The target was the uncharacterized protein MT3158 from Mycobacterium tuberculosis.

Target sequence: MVRETRVRVARVYEDIDPDDGQRVLVDRIWPHGIRKDDQRVGIWCKDVAPSKELREWYHHQPERFDEFASRYQEELHDSAALAELRKLTGRSVVTPVTATRHVARSHAAVLAQLLNGR

Starting nanobody (VHH), numbered sequentially along the chain: EVQLLESGGGEVQPGGSLRLSCAASGFTFSGAFMSWYRQAPGKQREWVSYISSGGRTNYAESVKGRFTISRDNAKNTLYLQMSSLRAEDTAVYYCAKWIFIDRGNTVDVVIDVWGQGTLVTVKP

Predicted complex (target, then binder):
């Protein structure tokens, strides 16, 4: 059986997909319009989010995404929050969720690359 | 056209070493997330290791401490250094490239392309 590894990322506002497994909010700031008991969040892993400085530098400038991804990965070097997130992937499918628009060019998409599914 | 071509396989005695290479073309290698997989005869293909675009690595438990994944972005080449080889490491080894499938409010991160494989045989 060849394992076709897929890691899904979604905006937190999207309905829960049966294939999401454990949804994990990866934003530092709690999303606007989401109640604390909203099941779409799952676990809140705020400490994996990029630093304020890096987020402000990126400022949704899509031409900067490659450099953003590289600098974000540097910030995650020896991250305890990333290590905990990797442990979750050993027990279940994990879907990072974010309030950020343009999910494909978000820190959550970078995290999906880093989470090898196992 | 995206292409991955593995090389460096062969026969080796137990405890020996091999270095596999994967020559990549048709995409921006330095930005790609790359993995090695392997498939033993009669078995399912299994994940071995990955390396991110930034150089972060991880390994399957069965190969930790024995295998090292690396990349040379100037040569568009992915490597797997294998040491302390065992009979259970006998397999066809494949490199794989990931892509993002952007659907707007969701993204899937999936394997885009597989190489054709290179055979590693560890003699009993």
């Amino acid at each position: 059986m060849v394992r076709e590894t897929r890691v899904r990322v979604a905006r937190v506002y999207e309905d829960i997909d049966p294939d999401d497994g454990q949804r994990v909010l990866v934003d530092r700031i709690w999303p606007h319009g989401i109640r604390k008991d909203d099941q779409r969040v799952g676990i809140w892993c705020k400490d994996v989010a990029p630093s304020k400085e890096l987020r402000e530098w990126y400022h949704h400038q899509p031409e900067r995404f490659d450099e953003f991804a590289s600098r974000y990965q540097e910030e995650l070097h020896d991250s305890a929050a990333l290590a905990e997130l990797r442990k979750l992937t050993g027990r279940s499918v994990v879907t990072p969720v974010t309030a950020t628009r343009h999910v494909a060019r978000s820190h959550a998409a970078v995290l999906a690359q880093l989470l090898n599914g196992r | 056209e995206v292409q991955l071509l593995e090389s460096g396989g062969g026969e080796v005695q137990p405890g020996g070493s091999l270095r596999l290479s994967c020559a990549a073309s048709g995409f921006t290698f330095s930005g790609a997330f790359m993995s090695w997989y392997r498939q033993a005869p009669g078995k399912q293909r299994e994940w071995v290791s990955y390396i991110s675009s930034g150089g972060r690595t991880n390994y399957a438990e069965s190969v930790k401490g024995r295998f090292t994944i690396s990349r040379d972005n100037a040569k568009n080449t992915l490597y797997l250094q294998m040491s302390s080889l065992r009979a259970e490491d006998t397999a066809v080894y494949y490199c794989a490239k990931w892509i993002f499938i952007d659907r707007g409010n969701t993204v899937d991160v999936v394997i885009d392309v597989w190489g054709q494989g290179t055979l590693v045989t560890v003699k009993p």

Every structure and effect reported here came from computational prediction, and none was measured.

## Candidate 1

Given W98S/D108Q/V110W, the binder was predicted to bind worse than the starting sequence, which remained the working design. These CDR3 changes removed an aromatic ring, neutralized an acid and added a ring elsewhere. Neither sequence could be placed reliably on the target, so contacts offered no explanation.

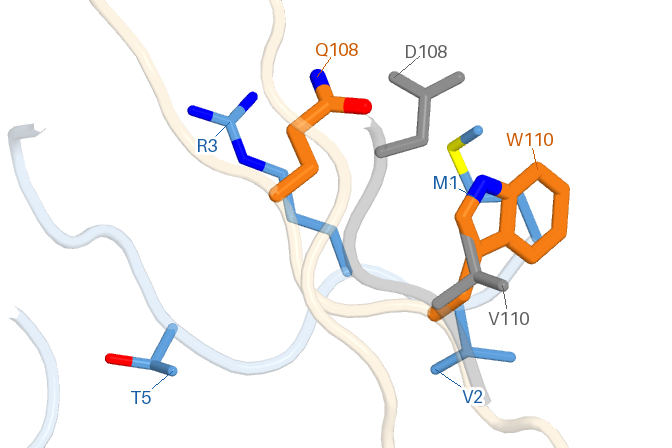
Binder changes D108Q/V110W near target M1, V2, R3 and T5, with the old binder laid onto the new pose (old side chains gray, new ones orange, target residues blue). Here and below, any dashes link polar atoms that lie close in one sampled model; the description keeps to bonds found in a majority of the models.

## Candidate 2

When introduced into the working design, S35H/S53F/D108L had little effect on predicted binding and was not kept. Serines in CDR1 and CDR2 became larger, ring-bearing residues and a CDR3 acid became hydrophobic, but the binding mode stayed uncertain.

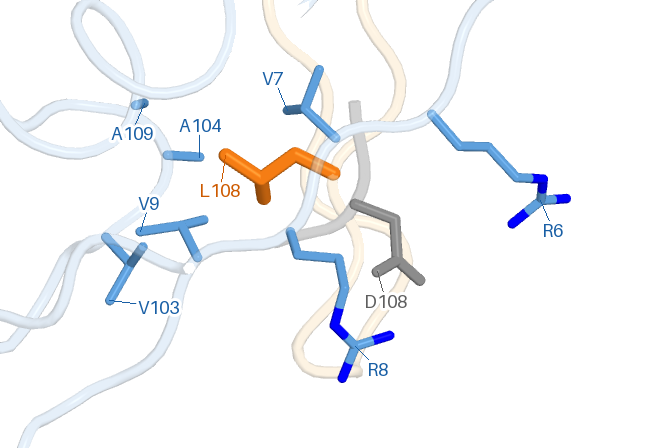
Binder change D108L with target R6, V7, R8 and V9.

## Candidate 3

Predicted binding after S35N/G104L/V107Y was weaker, and the candidate was dropped. It placed an amide in CDR1 and added bulk to CDR3. Without a dependable model of the complex, the loss could not be traced to any contact.

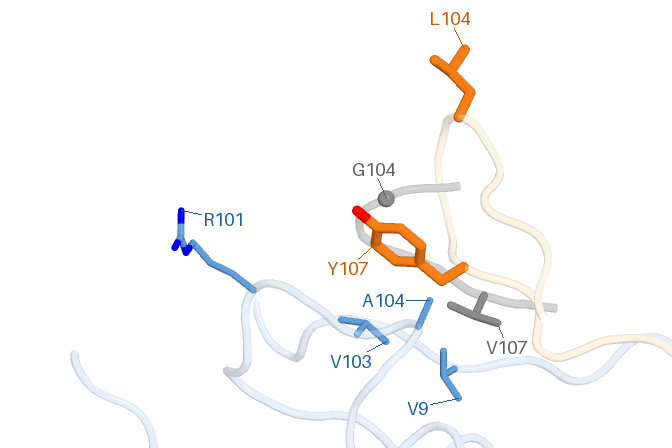
Binder changes G104L/V107Y with target V9, R101, V103 and A104.

## Candidate 4

For N58E/G104A/N105Y, the prediction was weakened binding relative to the working design. An acid in CDR2 and larger residues in CDR3 again left the binder's placement unresolved, and the starting sequence was retained.

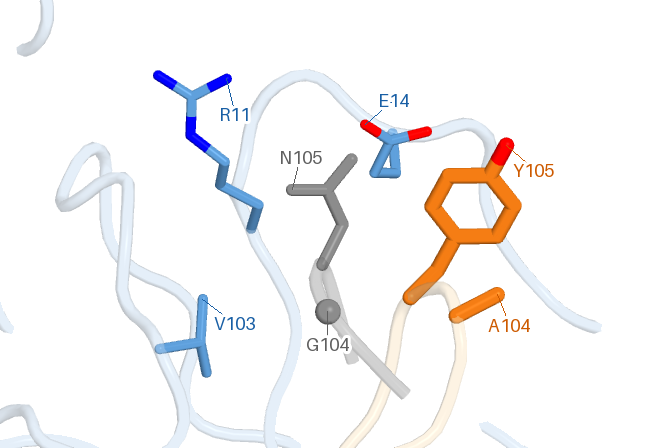
Binder changes G104A/N105Y with target R11, E14 and V103.

## Candidate 5

With R56L/F100I/N105G, the binder was expected to bind far better, and this became the working design. A well-defined complex appeared, in which L56 of CDR2 lay against the target's helical residues Q73 and L114. In CDR3, I100 packed against target A109 and Q113, and G105 hydrogen-bonded to target strand residue R11, backbone to backbone.

Leucine plausibly suited the surface around target L114 better than a long, charged arginine. However, the changes came together and the earlier contacts were unknown, so none could be credited alone.

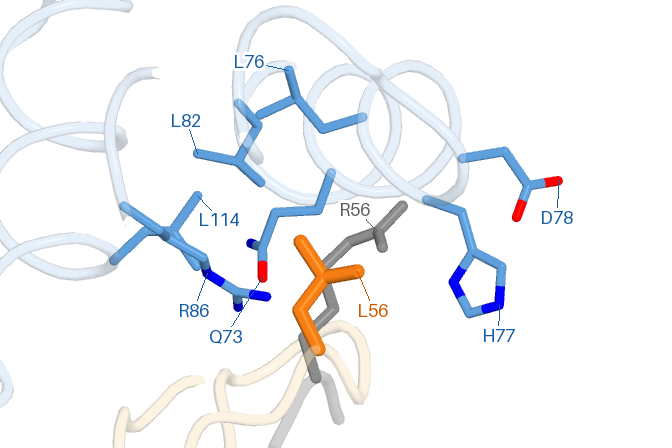
Binder change R56L with target Q73, L76, H77, R86 and L114.

## Candidate 6

Introducing F33V/G54S/T106S severely impaired predicted binding, and the changes were discarded. In the working design, F33 of CDR1 had covered target Q73, Q113 and L114, the G54 backbone had hydrogen-bonded to target Q73, and T106 had rested on target A10. The candidate had no reliable placement. Valine may have been too small to span the surface under the phenyl ring, although the other changes could also have contributed.

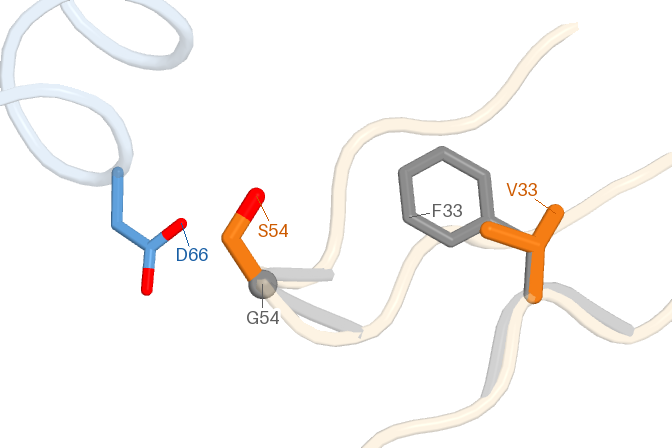
Binder changes F33V/G54S with target D66, the old binder laid onto the new pose.

## Candidate 7

Computed binding after D102W/T106K/V109M was about the same, so the working design stood. Binder D102 had touched target A104, and the larger tryptophan also reached target V9 and A109. Binder K106 left target A10 for target R8, bringing like charges together. Binder M109 packed against target Q113, N116 and G117 but lacked valine's backbone bond to target V7.

The binder shifted, also losing the bond from its G105 to target R11. Added packing may have offset the poorer pairing with the target strand.

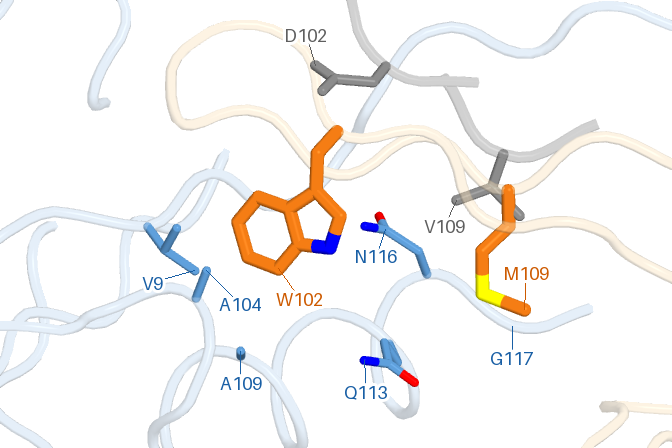
Binder changes D102W/V109M with target V9, A104, A109, Q113, N116 and G117, the old binder laid onto the new pose.

## Candidate 8

For S52T/N58D/W98T, predicted binding was essentially unchanged, and nothing was carried forward. Binder T52 preserved serine's hydroxyl and its hydrogen bond to target Q73. Binder D58 formed a salt bridge with target R86, which asparagine had only grazed. At binder position 98, packing against target N116 gave way to a hydrogen bond with target Q113. The polar gains may have been balanced by lost packing, including that of binder L56 on target L114.

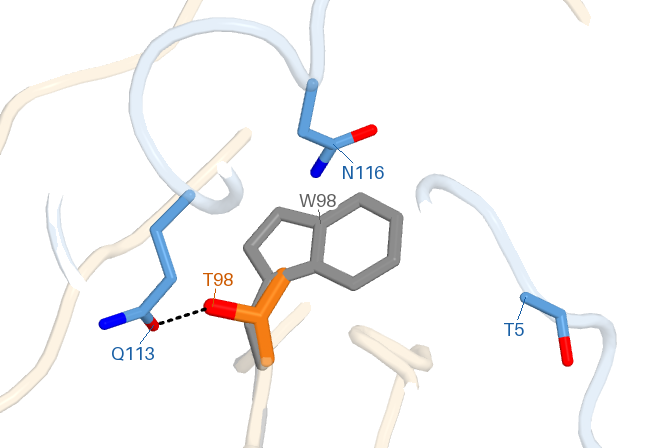
Binder change W98T with target T5, Q113 and N116.

## Candidate 9

Given S53K/G54S/W98T, the binder was expected to bind much as before, and the working design was kept. Binder positions 53 and 54 gave up their hydrogen bonds to target Q73, with K53 instead forming a salt bridge to target D66 and S54 bonding to target S70. Binder T98 only brushed the target. The binder moved, and its F33 lost target Q73 and L114, suggesting an exchange of contacts with no net benefit.

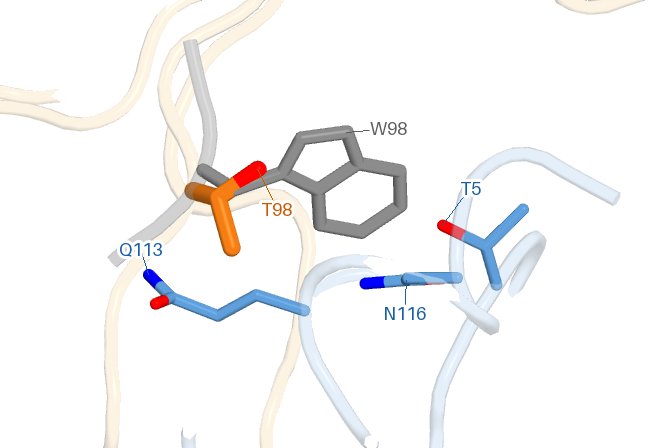
Binder change W98T in this candidate, with target T5, Q113 and N116.

## Candidate 10

When introduced together, Y50V/T57K/G105H improved predicted binding and gave the new working design. Binder H105 kept the backbone bond to target R11, while its ring packed against target R11 and E14 and hydrogen-bonded to the latter. Binder V50 touched target N116, giving up tyrosine's hydrogen bonds to target R86 and the L114 backbone. Binder position 57 remained marginally in contact with target R86, and framework residues Y37 and W47 gained bonds to target E4.

Histidine's added contacts offered a plausible explanation, though a smaller residue at binder position 50 may also have helped the framework settle.

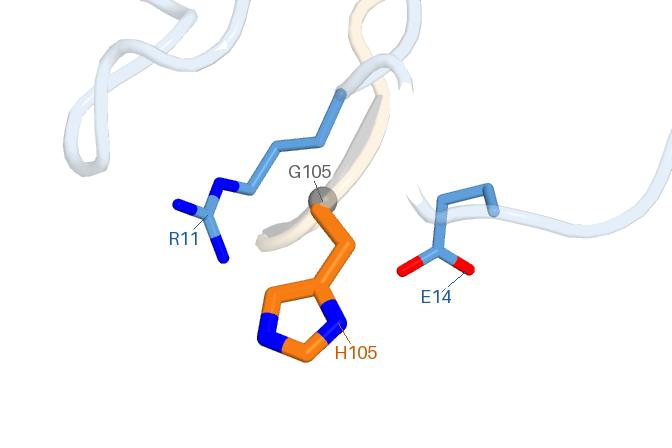
Binder change G105H with target R11 and E14.

## Candidate 11

Modelled binding after L56R/D108W/V109T was far weaker, and the candidate was rejected. Binder L56 had packed against target Q73, H77 and L114, and binder D108 had formed a salt bridge with target R6. Binder V109 had paired with the backbone of target V7 while touching target A112 and Q113. No dependable complex remained. Making hydrophobic contact residues charged or polar while removing the acid probably disrupted the fit, but the individual costs were not separable.

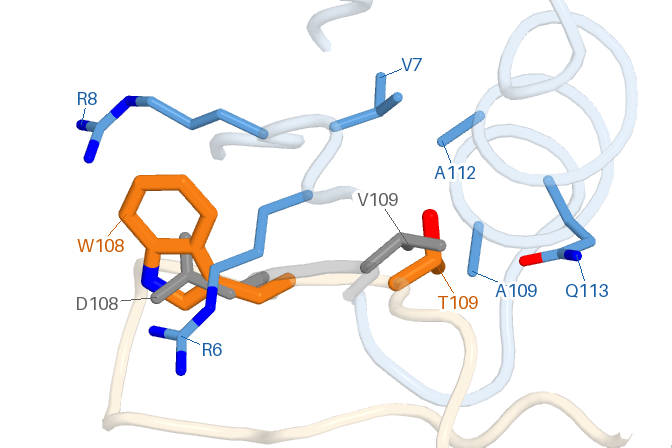
Binder changes D108W/V109T with target R6, V7, R8, A112 and Q113.

## Candidate 12

For I100T alone, the prediction was weakened binding relative to the working design, so isoleucine stayed. It had packed against target A104 and Q113, whereas threonine scarcely reached Q113. Binder V109 also lost target A112 and the framework lost its bonds to target E4, despite gains at target R6 and R86. Both side chains are beta-branched, so the loss pointed to a need for isoleucine's greater length and nonpolar surface.

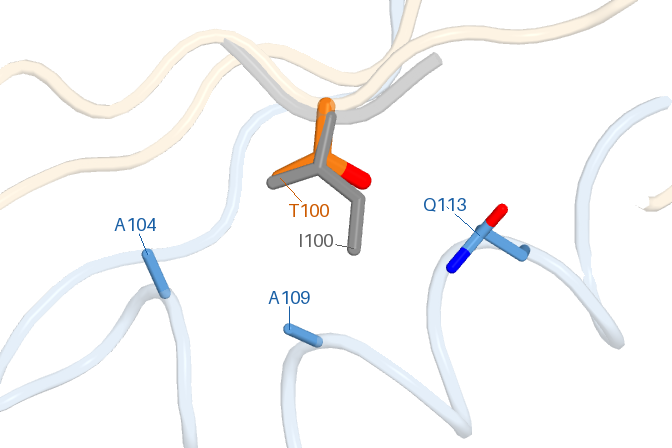
Binder change I100T with target A104, A109 and Q113.

## Candidate 13

With L56K/W98S/D102V, the binder was predicted to bind far worse, and the changes were not adopted. The replaced residues had contacted target Q73, H77 and L114 (binder L56), target T5 and N116 (binder W98), and target A104 (binder D102). The candidate's position on the target was uncertain. As in candidate 11, a positive charge at binder position 56 accompanied a large loss, consistent with a hydrophobic preference there, though other changes were present both times.

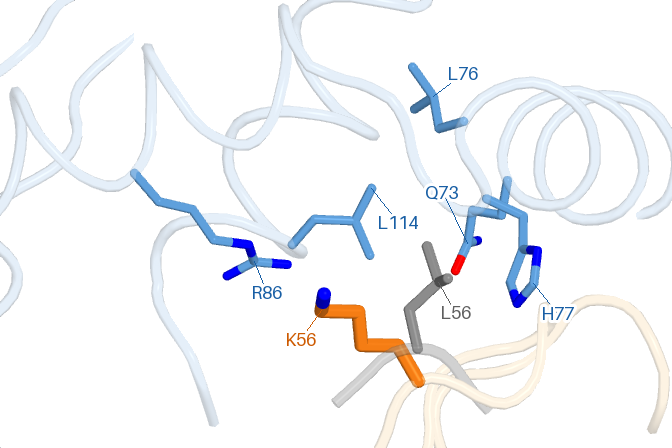
Binder change L56K with target Q73, L76, H77, R86 and L114.

## Candidate 14

Introducing F33V/H105G/T106G greatly impaired computed binding, leaving the working design in place. Binder V33 retained target Q113 but lost target Q73 and L114. Binder G105 kept the backbone bond to target R11 without histidine's side-chain contacts, and binder G106 traded packing on target A10 for a backbone bond to target E14. Binder R103 also approached the like-charged target R8. Every change removed side-chain surface, and adjacent glycines may additionally have loosened CDR3.

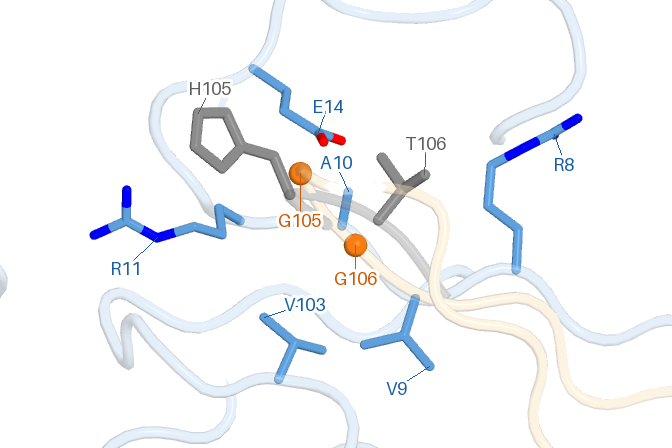
Binder changes H105G/T106G with target R8, A10, R11 and E14.

## Candidate 15

Predicted binding after V50Y/S53I/T106S was much weaker, and the candidate was set aside. Binder Y50 recovered its hydrogen bonds to target R86 and the L114 backbone. Binder I53 exchanged a hydrogen bond to target Q73 for packing against target D66, A69 and S70, while binder S106 still touched target A10.

The contacts at these positions did not readily explain so large a loss. Binder F33 lost target Q73 and binder Y37 lost target E4 and T5, so the larger side chains may have disturbed the surrounding fit.

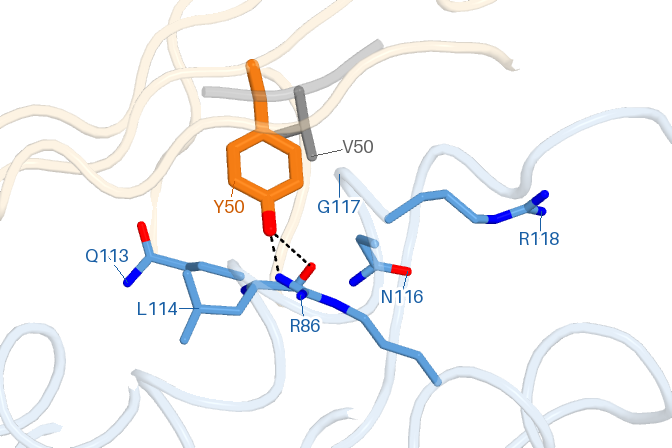
Binder change V50Y with target R86, L114, N116, G117 and R118.

## Candidate 16

For V50G/S53T/G104V, expected binding was about level with the working design, which was retained. Binder G50 lost valine's contact with target N116, binder T53 preserved the hydrogen bond to target Q73, and binder V104 only skimmed target R101 and V103. Binder F33 and Y37 lost the same contacts as in candidate 15, here alongside new framework packing on target V2, so those losses alone seemed insufficient to explain the earlier result.

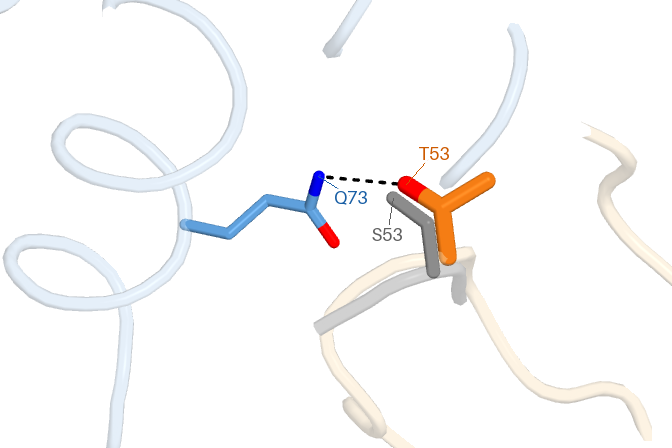
Binder change S53T with target Q73.

## Candidate 17

Given G31R, the binder was predicted to bind slightly better, and the change was kept. Glycine at this CDR1 position had made no consistent contact, whereas arginine packed against target helix residue D66 and formed a salt bridge with it. The framework bonds to target E4 were lost, which may have limited the benefit of the new charge pair.

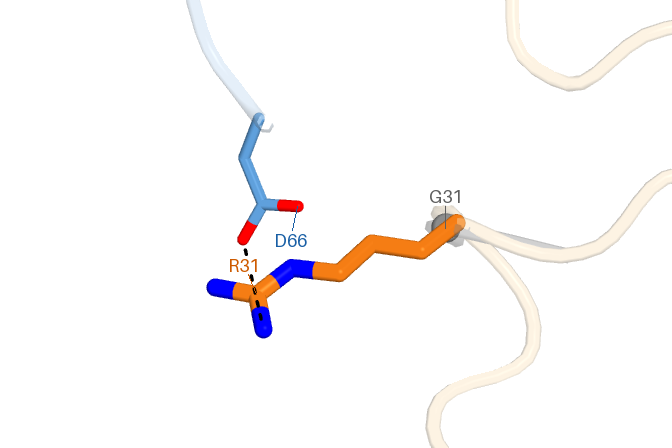
Binder change G31R with target D66.

## Final design and target preferences

Candidate 17 was the best overall. It carried G31R/Y50V/R56L/T57K/F100I/N105H relative to the start and was predicted to bind far better, with a confidently modelled interface.

Final sequence: EVQLLESGGGEVQPGGSLRLSCAASGFTFSRAFMSWYRQAPGKQREWVSVISSGGLKNYAESVKGRFTISRDNAKNTLYLQMSSLRAEDTAVYYCAKWIIIDRGHTVDVVIDVWGQGTLVTVKP

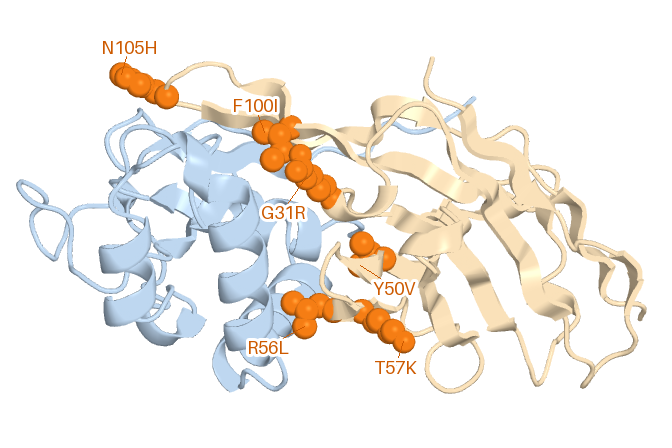
The whole final complex, with the target pale blue, the binder pale orange and side chains that differ from the start as orange spheres.

The predictions favored hydrophobic binder residues against the target helices: F33 and L56 around target Q73 and L114, and I100 between target Q113 and loop residue A104. Of these, only position 100 was tested alone. Nearby, binder S52, S53 and the G54 backbone hydrogen-bonded to target Q73, and candidates with threonine at 52 or 53 held level. Binder R31 added a slight advantage opposite target D66.

Along the target strand, the favored design paired the backbones of binder H105, V107 and V109 with target R11, V9 and V7. Binder H105 also engaged target E14, and the acidic binder D108 complemented target R6.

The predictions argued against a smaller polar residue at binder position 100. With less certainty, because the changes came in groups, they also disfavored a positive charge at 56, valine at 33, a return to tyrosine at 50, and serine or glycine at 106. Overall, they favored preserving the hydrophobic packing and strand pairing while adding complementary polar contacts around them.